Scientist: The binder covers a surface of glycine-rich loops and adjoining helices on a bacterial SDR family oxidoreductase.

The target is: MGEKGLVVITGSNGRLGSVLAAGFLTEGYRVVGLDLPGNETKAWPLIEVDVSSAESIEAAFSEITMRFGVPNSVIHTVGMWGMSPFKETTLQAWNLMLNLNLTSSFLVFRQAILSMGEKGSLIGIVSRQGAVRGAGQQGAYSASKGGLVRLVEAIGAEYEGSDLHVHAIAPSTILFETGQKGGIQATQLLSYCLMLAGDEGRQSNGKILEAFGDG

The starting minibinder, 71 residues long, is: QFSKEFMERYPKNFNIFAEILDKVLKTSKGMNKEERKENLRKLANEKFKKLGKEELLPDIEEFIEFVRSII

Here is the predicted structure of the unmutated complex.
Amino acid sequence: MGEKGLVVITGSNGRLGSVLAAGFLTEGYRVVGLDLPGNETKAWPLIEVDVSSAESIEAAFSEITMRFGVPNSVIHTVGMWGMSPFKETTLQAWNLMLNLNLTSSFLVFRQAILSMGEKGSLIGIVSRQGAVRGAGQQGAYSASKGGLVRLVEAIGAEYEGSDLHVHAIAPSTILFETGQKGGIQATQLLSYCLMLAGDEGRQSNGKILEAFGDG
Amino acid sequence: QFSKEFMERYPKNFNIFAEILDKVLKTSKGMNKEERKENLRKLANEKFKKLGKEELLPDIEEFIEFVRSII
Repeated sequence: MGEKGLVVITGSNGRLGSVLAAGFLTEGYRVVGLDLPGNETKAWPLIEVDVSSAESIEAAFSEITMRFGVPNSVIHTVGMWGMSPFKETTLQAWNLMLNLNLTSSFLVFRQAILSMGEKGSLIGIVSRQGAVRGAGQQGAYSASKGGLVRLVEAIGAEYEGSDLHVHAIAPSTILFETGQKGGIQATQLLSYCLMLAGDEGRQSNGKILEAFGDG
Repeated sequence: QFSKEFMERYPKNFNIFAEILDKVLKTSKGMNKEERKENLRKLANEKFKKLGKEELLPDIEEFIEFVRSII
């Protein structure tokens, strides 16, 4: 069993989440995925979670603790992109974006801290639109990811000097096949997550790593 | 891998897809993955037909794949 610690990855059946889960497992970590059931059995155990539900998240972390122990790192990869003209964006679409991208991060990070105490590593995924500049017709998306940037900074500031470190990565378009261009390879994001979960991540807190590749 | 047609239509119709997803997330408590997918298909089919947007019917399966880590 992995000697490097226990890593919990939300969205572990998603495109980025599965690359991260497989990569951490290969690097010698124990990995638990939090997601909805997929069609395939994965090399890591899965605990079902609805990241829009505080009750579901609490239950999931309780189950992690009982079955696997206290996490050393939590990586929250769940998010949704979308766009619409600003004056046509419905309140329902706005709330969905905020809920999936920002409120879910709040709920997951809060529950992770309650489970882990004031130690370990939390990693979120933001975007260029959150970390650098909002994009036209992406107001809800930009606001949700921008809010997450500020949230990561705020948590990092609150826990400055503790053993808890919180970061986010701001990717450009994420590329999943070798040779693709105009973005950042998912395996490069894996490398950054490994760095942040390891000893190097203890040298900073509340920071956003811009990872745009050639995008 | 999403079709060119889906990617051209999705931003134009994001509000409709968001409404469907939101309803699925709110009404699928206790359902397994296949039941949640079927719930999404049913709600999407009903919504597209009601709005006269039948051109979106082929997009239902691609949307399910697009949001697979959410539903």

How do they meet?

Colleague: The binder's first helix lies across target M80 to L100, its second meets the target loop around P37, and its third reaches target N13 and M80. Every structure and change in binding here is computed, not measured. Each variant is compared with the working design, the best so far.

Scientist: Would the binder bind better or worse after F2E and S69K?

Colleague: Far worse, by prediction. Binder F2 originally grazes target R15, and S69 sits lightly against target G11, G14, D35 and V78. Lysine may be too long there, but the variant has no reliable pose to show it.

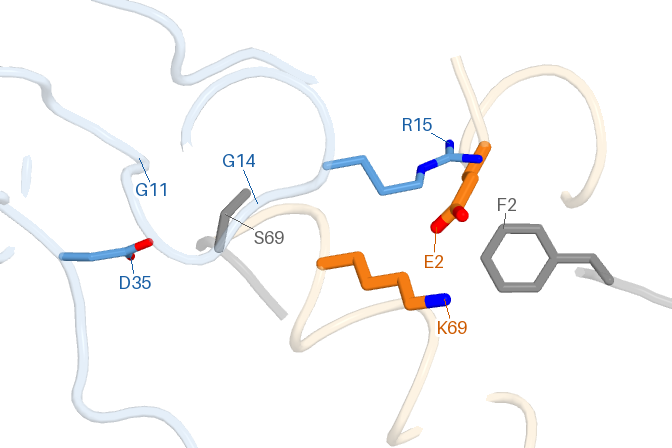
F2E and S69K overlaid on the earlier pose, with old side chains gray, new ones orange, and target G11, G14, R15 and D35 blue. In every panel, a dashed line is a polar contact in that particular model; the discussion ignores those that don't recur across predictions.

Scientist: What do Y10R and F14L do to binding?

Colleague: Predicted binding becomes much weaker. Binder Y10 rests on target W81 and hydrogen-bonds to its backbone, while F14 nestles among target M80, G82, M83, A93 and M97. The variant cannot be placed confidently, suggesting that this largely nonpolar patch needs at least one of those rings.

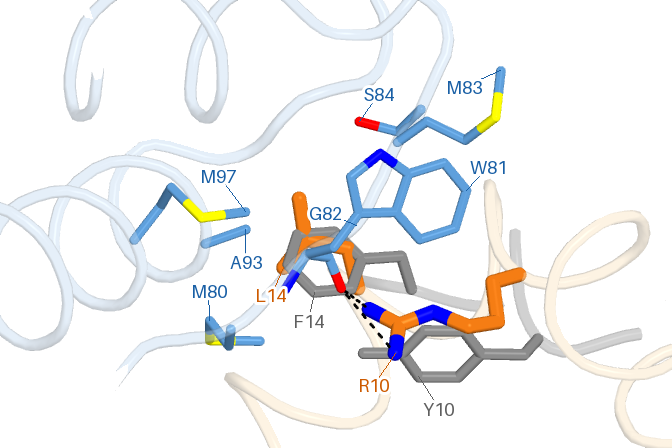
Y10R and F14L near target M80, W81, M83 and M97.

Scientist: Does it bind better with A18F and D22N?

Colleague: No, far worse in the prediction. On the first helix, A18 fits against target A93 and D22 hydrogen-bonds to target Q92. Added bulk or lost charge could be responsible; the new contacts are uncertain.

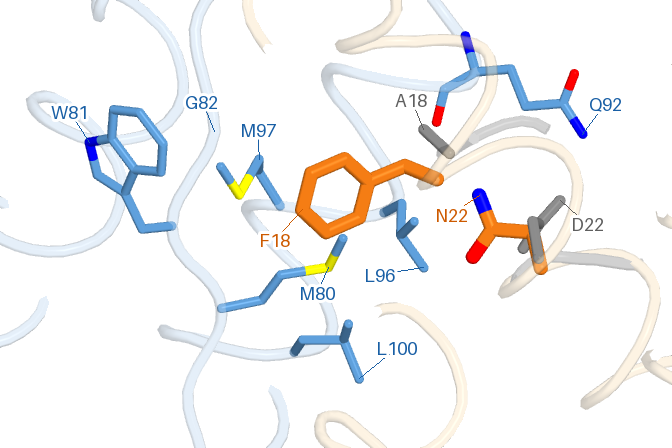
A18F and D22N overlaid on the earlier pose, near target M80, Q92, L96 and M97.

Scientist: Do A18V and S69Y leave affinity intact?

Colleague: No, expected affinity drops sharply, and no dependable pose emerges. Both replacements enlarge small side chains facing the target, so crowding is plausible at either site.

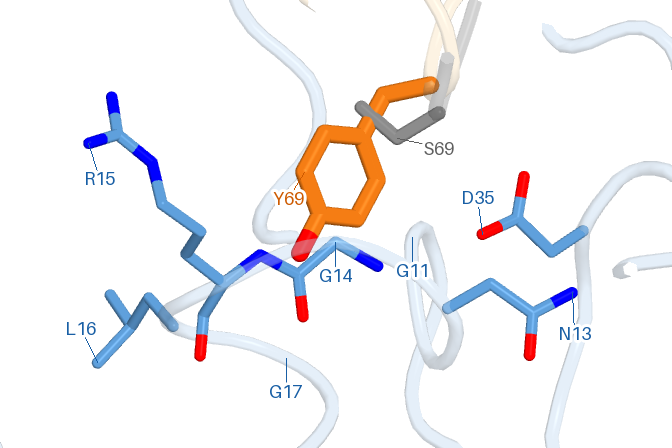
S69Y overlaid on the earlier pose, near target G11, G14 and D35.

Scientist: Would I regret ordering Q1R with P11S?

Colleague: No, predicted binding improves, and this becomes the working design. Binder Q1 has no stable contact, whereas R1 brushes target R15. Serine, like proline, lies against target M83. Elsewhere, binder F2 settles onto target R15 and binder K33 gains a salt bridge to target D35, so the benefit may be indirect.

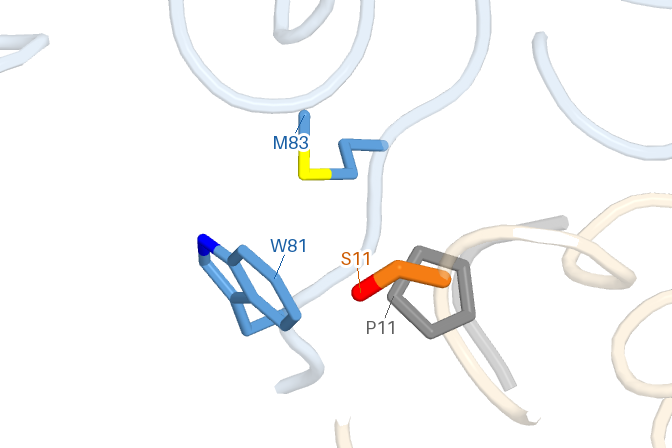
P11S beside target W81 and M83.

Scientist: N15F with S69G: keep or toss?

Colleague: Toss; modelled binding worsens greatly. Binder N15 hydrogen-bonds to the backbone of target E88 and T90. Phenylalanine still touches T90, but its ring cannot make those bonds. Glycine at 69 touches less than serine, and the K33 salt bridge disappears.

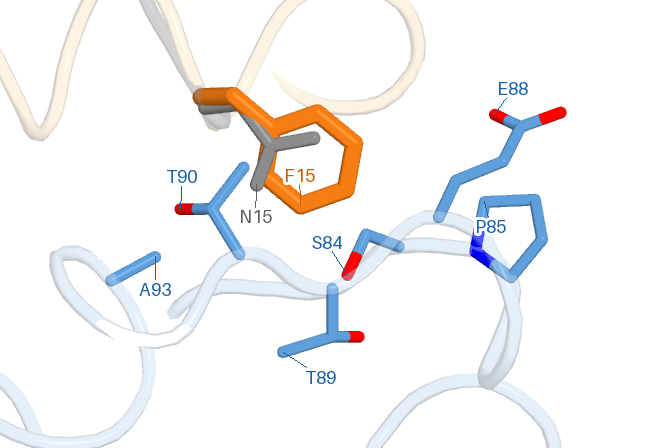
N15F near target E88, T89 and T90.

Scientist: Is binding better or worse after R1Q and S69N?

Colleague: Better, the prediction says, so both enter the working design. The restored Q1 skims target I174, F176 and Q180 as well as R15. On the third helix, N69 turns serine's faint contacts into hydrogen bonds with the backbone of target T77 and G79. That plausibly outweighs losing the K33 salt bridge, though neither replacement is tested alone.

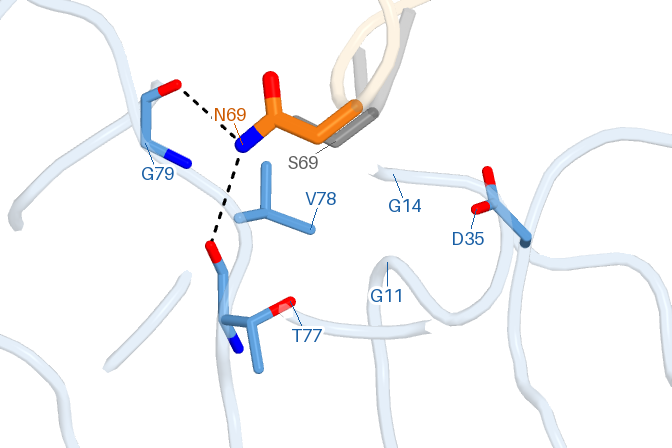
S69N beside target T77, V78 and G79.

Scientist: What consequence do N45S and F66M have?

Colleague: Little; predicted binding is about the same, and the working design stays. Binder position 45 is off the interface either way. Methionine loses F66's contact with target W81, perhaps offset by the returning K33 salt bridge and binder E65 leaning on target R15.

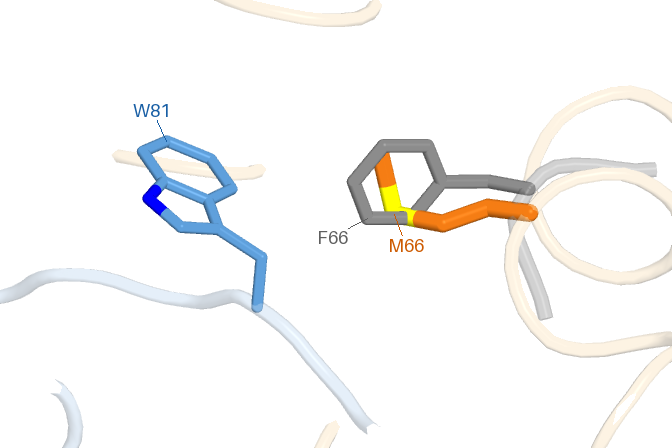
F66M near target W81.

Scientist: Does it bind better with F2L and N32T?

Colleague: No, it is predicted to bind worse. Both sit in binder loops. Leucine only grazes target R15, where phenylalanine offers a flat face suited to arginine. Threonine keeps N32's light touch on target P37 but loses target N39.

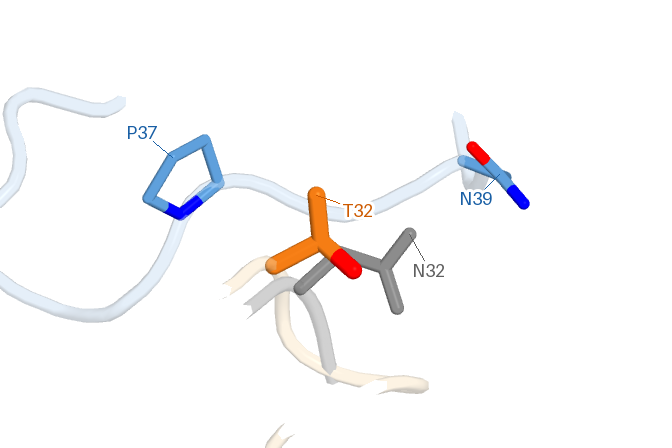
N32T near target P37 and N39.

Scientist: Does affinity survive Q1K and N15Q?

Colleague: No, computed affinity falls steeply. Lysine loses faint contacts with target I174 and F176. Binder Q15 keeps the backbone bond to target T90 and adds bonds to target S84 and T90, but loses the one to target E88, while binder F14 leaves target A93. The longer amide may shift the helix, so extra hydrogen bonds need not help.

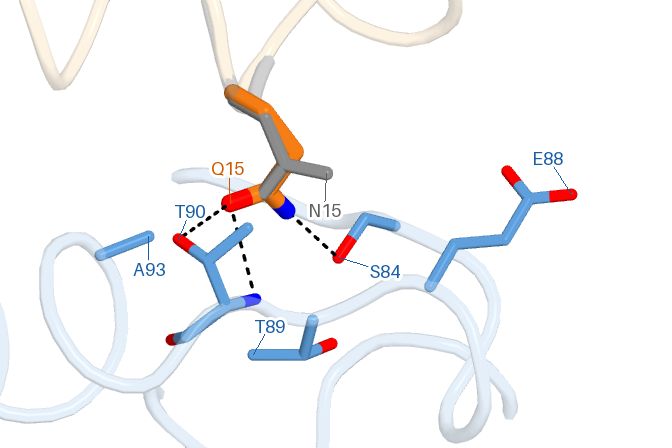
N15Q among target S84, E88, T89 and T90.

Scientist: Is E19Q with L21G an order I'd regret?

Colleague: Probably; binding is expected to get much worse. Binder E19 lies against target Q92, and L21 covers target M80 and L96. The variant's placement is unreliable, but glycine removes a hydrophobic side chain and tends to destabilize helices.

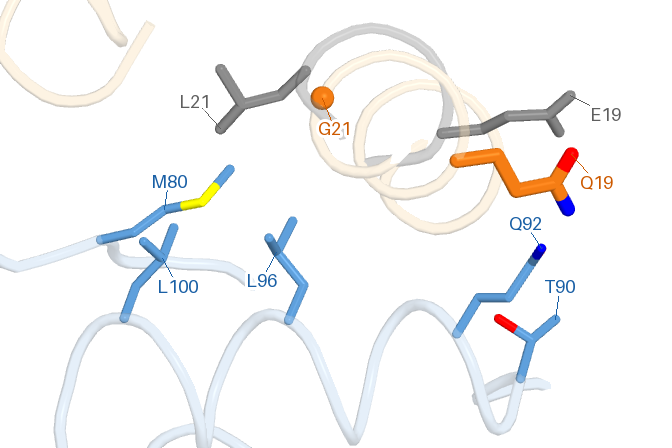
E19Q and L21G near target M80, Q92 and L96.

Scientist: Keep or toss S11A with N69Y?

Colleague: Toss; predicted binding is far weaker. Alanine retains target M83 and adds target W81. Tyrosine presses against target V78 and G79, keeping the G79 backbone bond but losing that to T77. Binder Y10 and K33 also lose contacts, suggesting that the ring fits at a cost elsewhere.

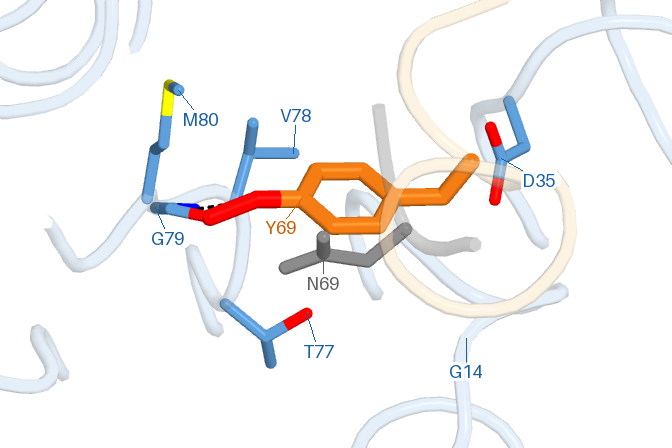
N69Y beside target T77, V78 and G79.

Scientist: Would the binder bind better or worse after Q1F and D22E?

Colleague: Much worse, as modelled. Phenylalanine loses glutamine's slight contacts with target I174 and F176. Glutamate preserves the hydrogen bond to target Q92 but rests on that residue instead of target L96. These small shifts don't explain so large a drop.

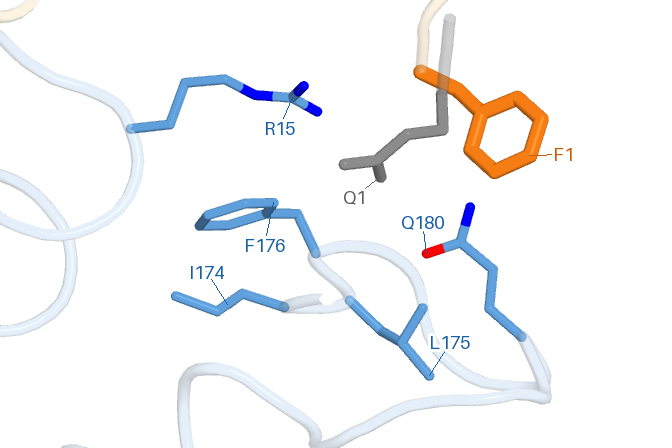
Q1F near target R15, I174, F176 and Q180.

Scientist: What happens to binding with L21A and D22I?

Colleague: It weakens in the prediction. Alanine loses target M80 and scarcely reaches target L96. Isoleucine touches target Q92 and L96 but cannot supply aspartate's hydrogen bond. Binder F14 also leaves M80, so that methionine is probably less well covered.

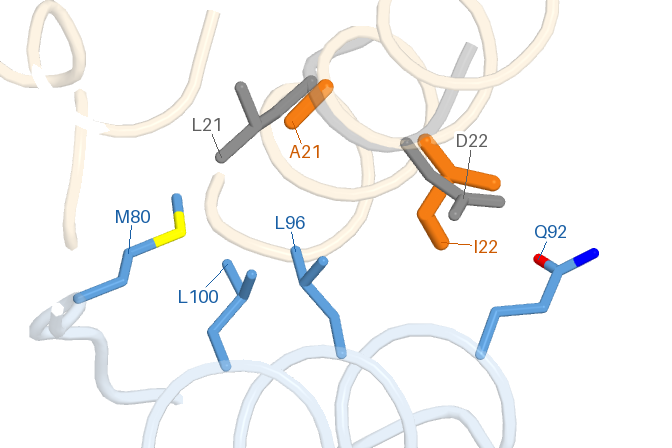
L21A and D22I near target M80, Q92 and L96.

Scientist: Is binding better with N15D and R68G?

Colleague: No, the computed result is worse. Aspartate stays against target T90 but loses the backbone bonds, probably because it lacks asparagine's hydrogen-bond donor. Glycine gives up R68's bond to the backbone of target N13 and only brushes target G14.

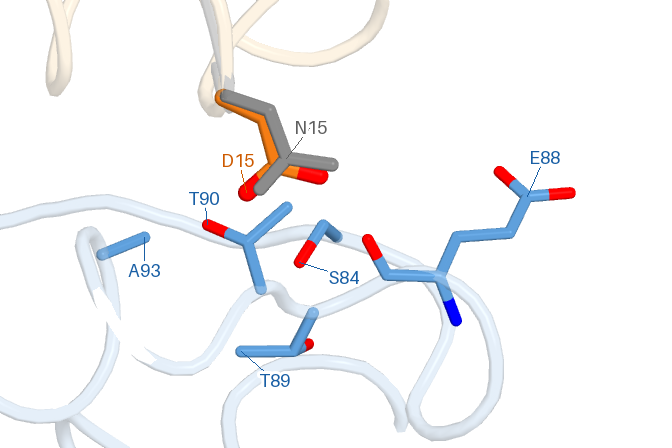
N15D near target E88 and T90.

Scientist: Do A18F and F66Y preserve affinity?

Colleague: No, predicted affinity drops greatly. Binder F18 reaches beyond target A93 to M80, L96 and M97, and Y66 adds a backbone bond to target W81. Yet binder F14 loses target M80, N15 its bond to target T90, and E19 its contact with target Q92. Bulk at 18 may displace its neighbours, consistent with the earlier enlargements there.

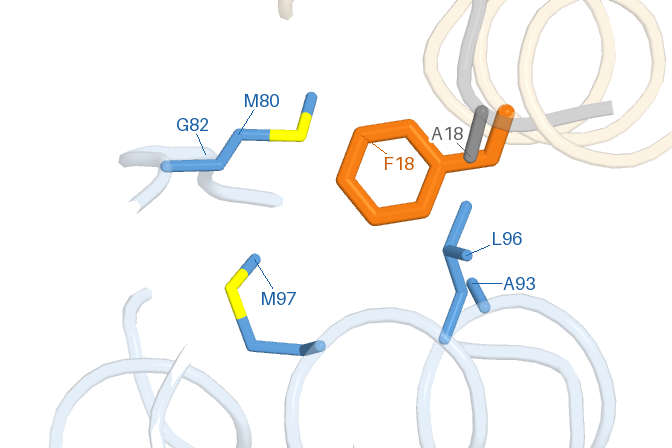
A18F among target M80, A93, L96 and M97.

Scientist: Would I regret Y10H with E65Q?

Colleague: Probably; modelled binding is far poorer, with no trustworthy pose. Binder Y10 sits on target W81 and G82, and E65 forms a salt bridge with target R15. Histidine shortens the reach and glutamine removes the charge; either could matter.

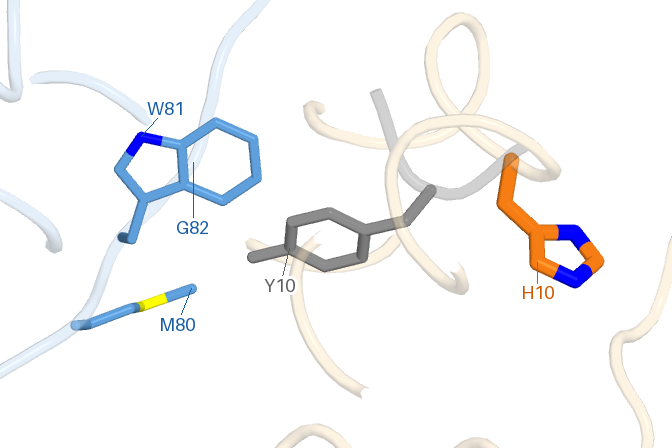
Y10H near target M80, W81 and G82.

Scientist: F2L with R36Q: keep or toss?

Colleague: Toss; expected binding worsens greatly. Leucine again makes little contact with target R15. On the second helix, glutamine stays against target L36 but loses R36's bond to the backbone of target P37, perhaps for lack of reach. Binder N69 also loses its bond to target T77.

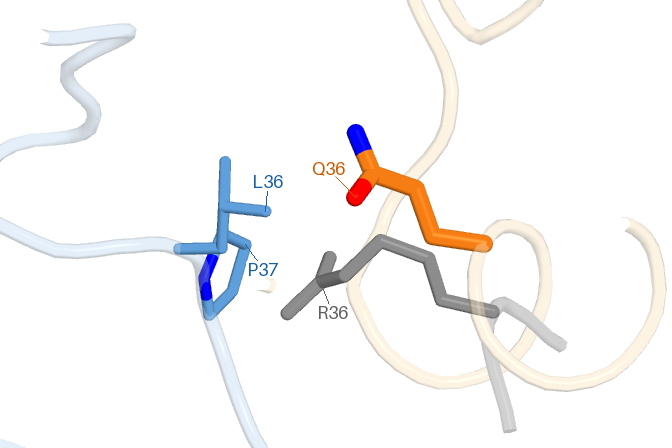
R36Q beside target L36 and P37.

Scientist: Which design comes out best overall?

Colleague: The one carrying P11S and S69N, with Q1 restored, which is predicted to bind far better than the start and has a confidently modelled interface.

Its sequence is: QFSKEFMERYSKNFNIFAEILDKVLKTSKGMNKEERKENLRKLANEKFKKLGKEELLPDIEEFIEFVRNII

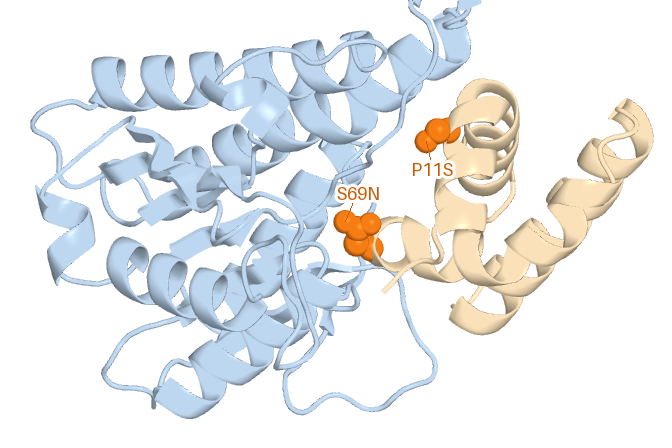
The final complex, with the target pale blue, the binder pale orange, and the P11S and S69N side chains as orange spheres.

Scientist: So what does this target want from a binder?

Colleague: The replacements come in pairs, so individual preferences are inferences. The predictions favor a first helix with aromatic Y10 and F14, small S11 and A18, and hydrophobic L21, fitted to the target's W81, A93, L96 and nearby methionines.

They also favor hydrogen bonds to exposed target backbone from side chains of suitable length: asparagine at binder 15 and 69, and arginine at 36 and 68. Binder F2 and E65 offer target R15 a ring and a negative charge, while binder D22 pairs with target Q92. Binder 45 and 66 appear more tolerant.

They disfavor enlarging binder 18, trimming 21, replacing the asparagine at 15, or putting lysine, tyrosine or glycine at 69. Added contacts look most promising when they leave the first helix's fit intact.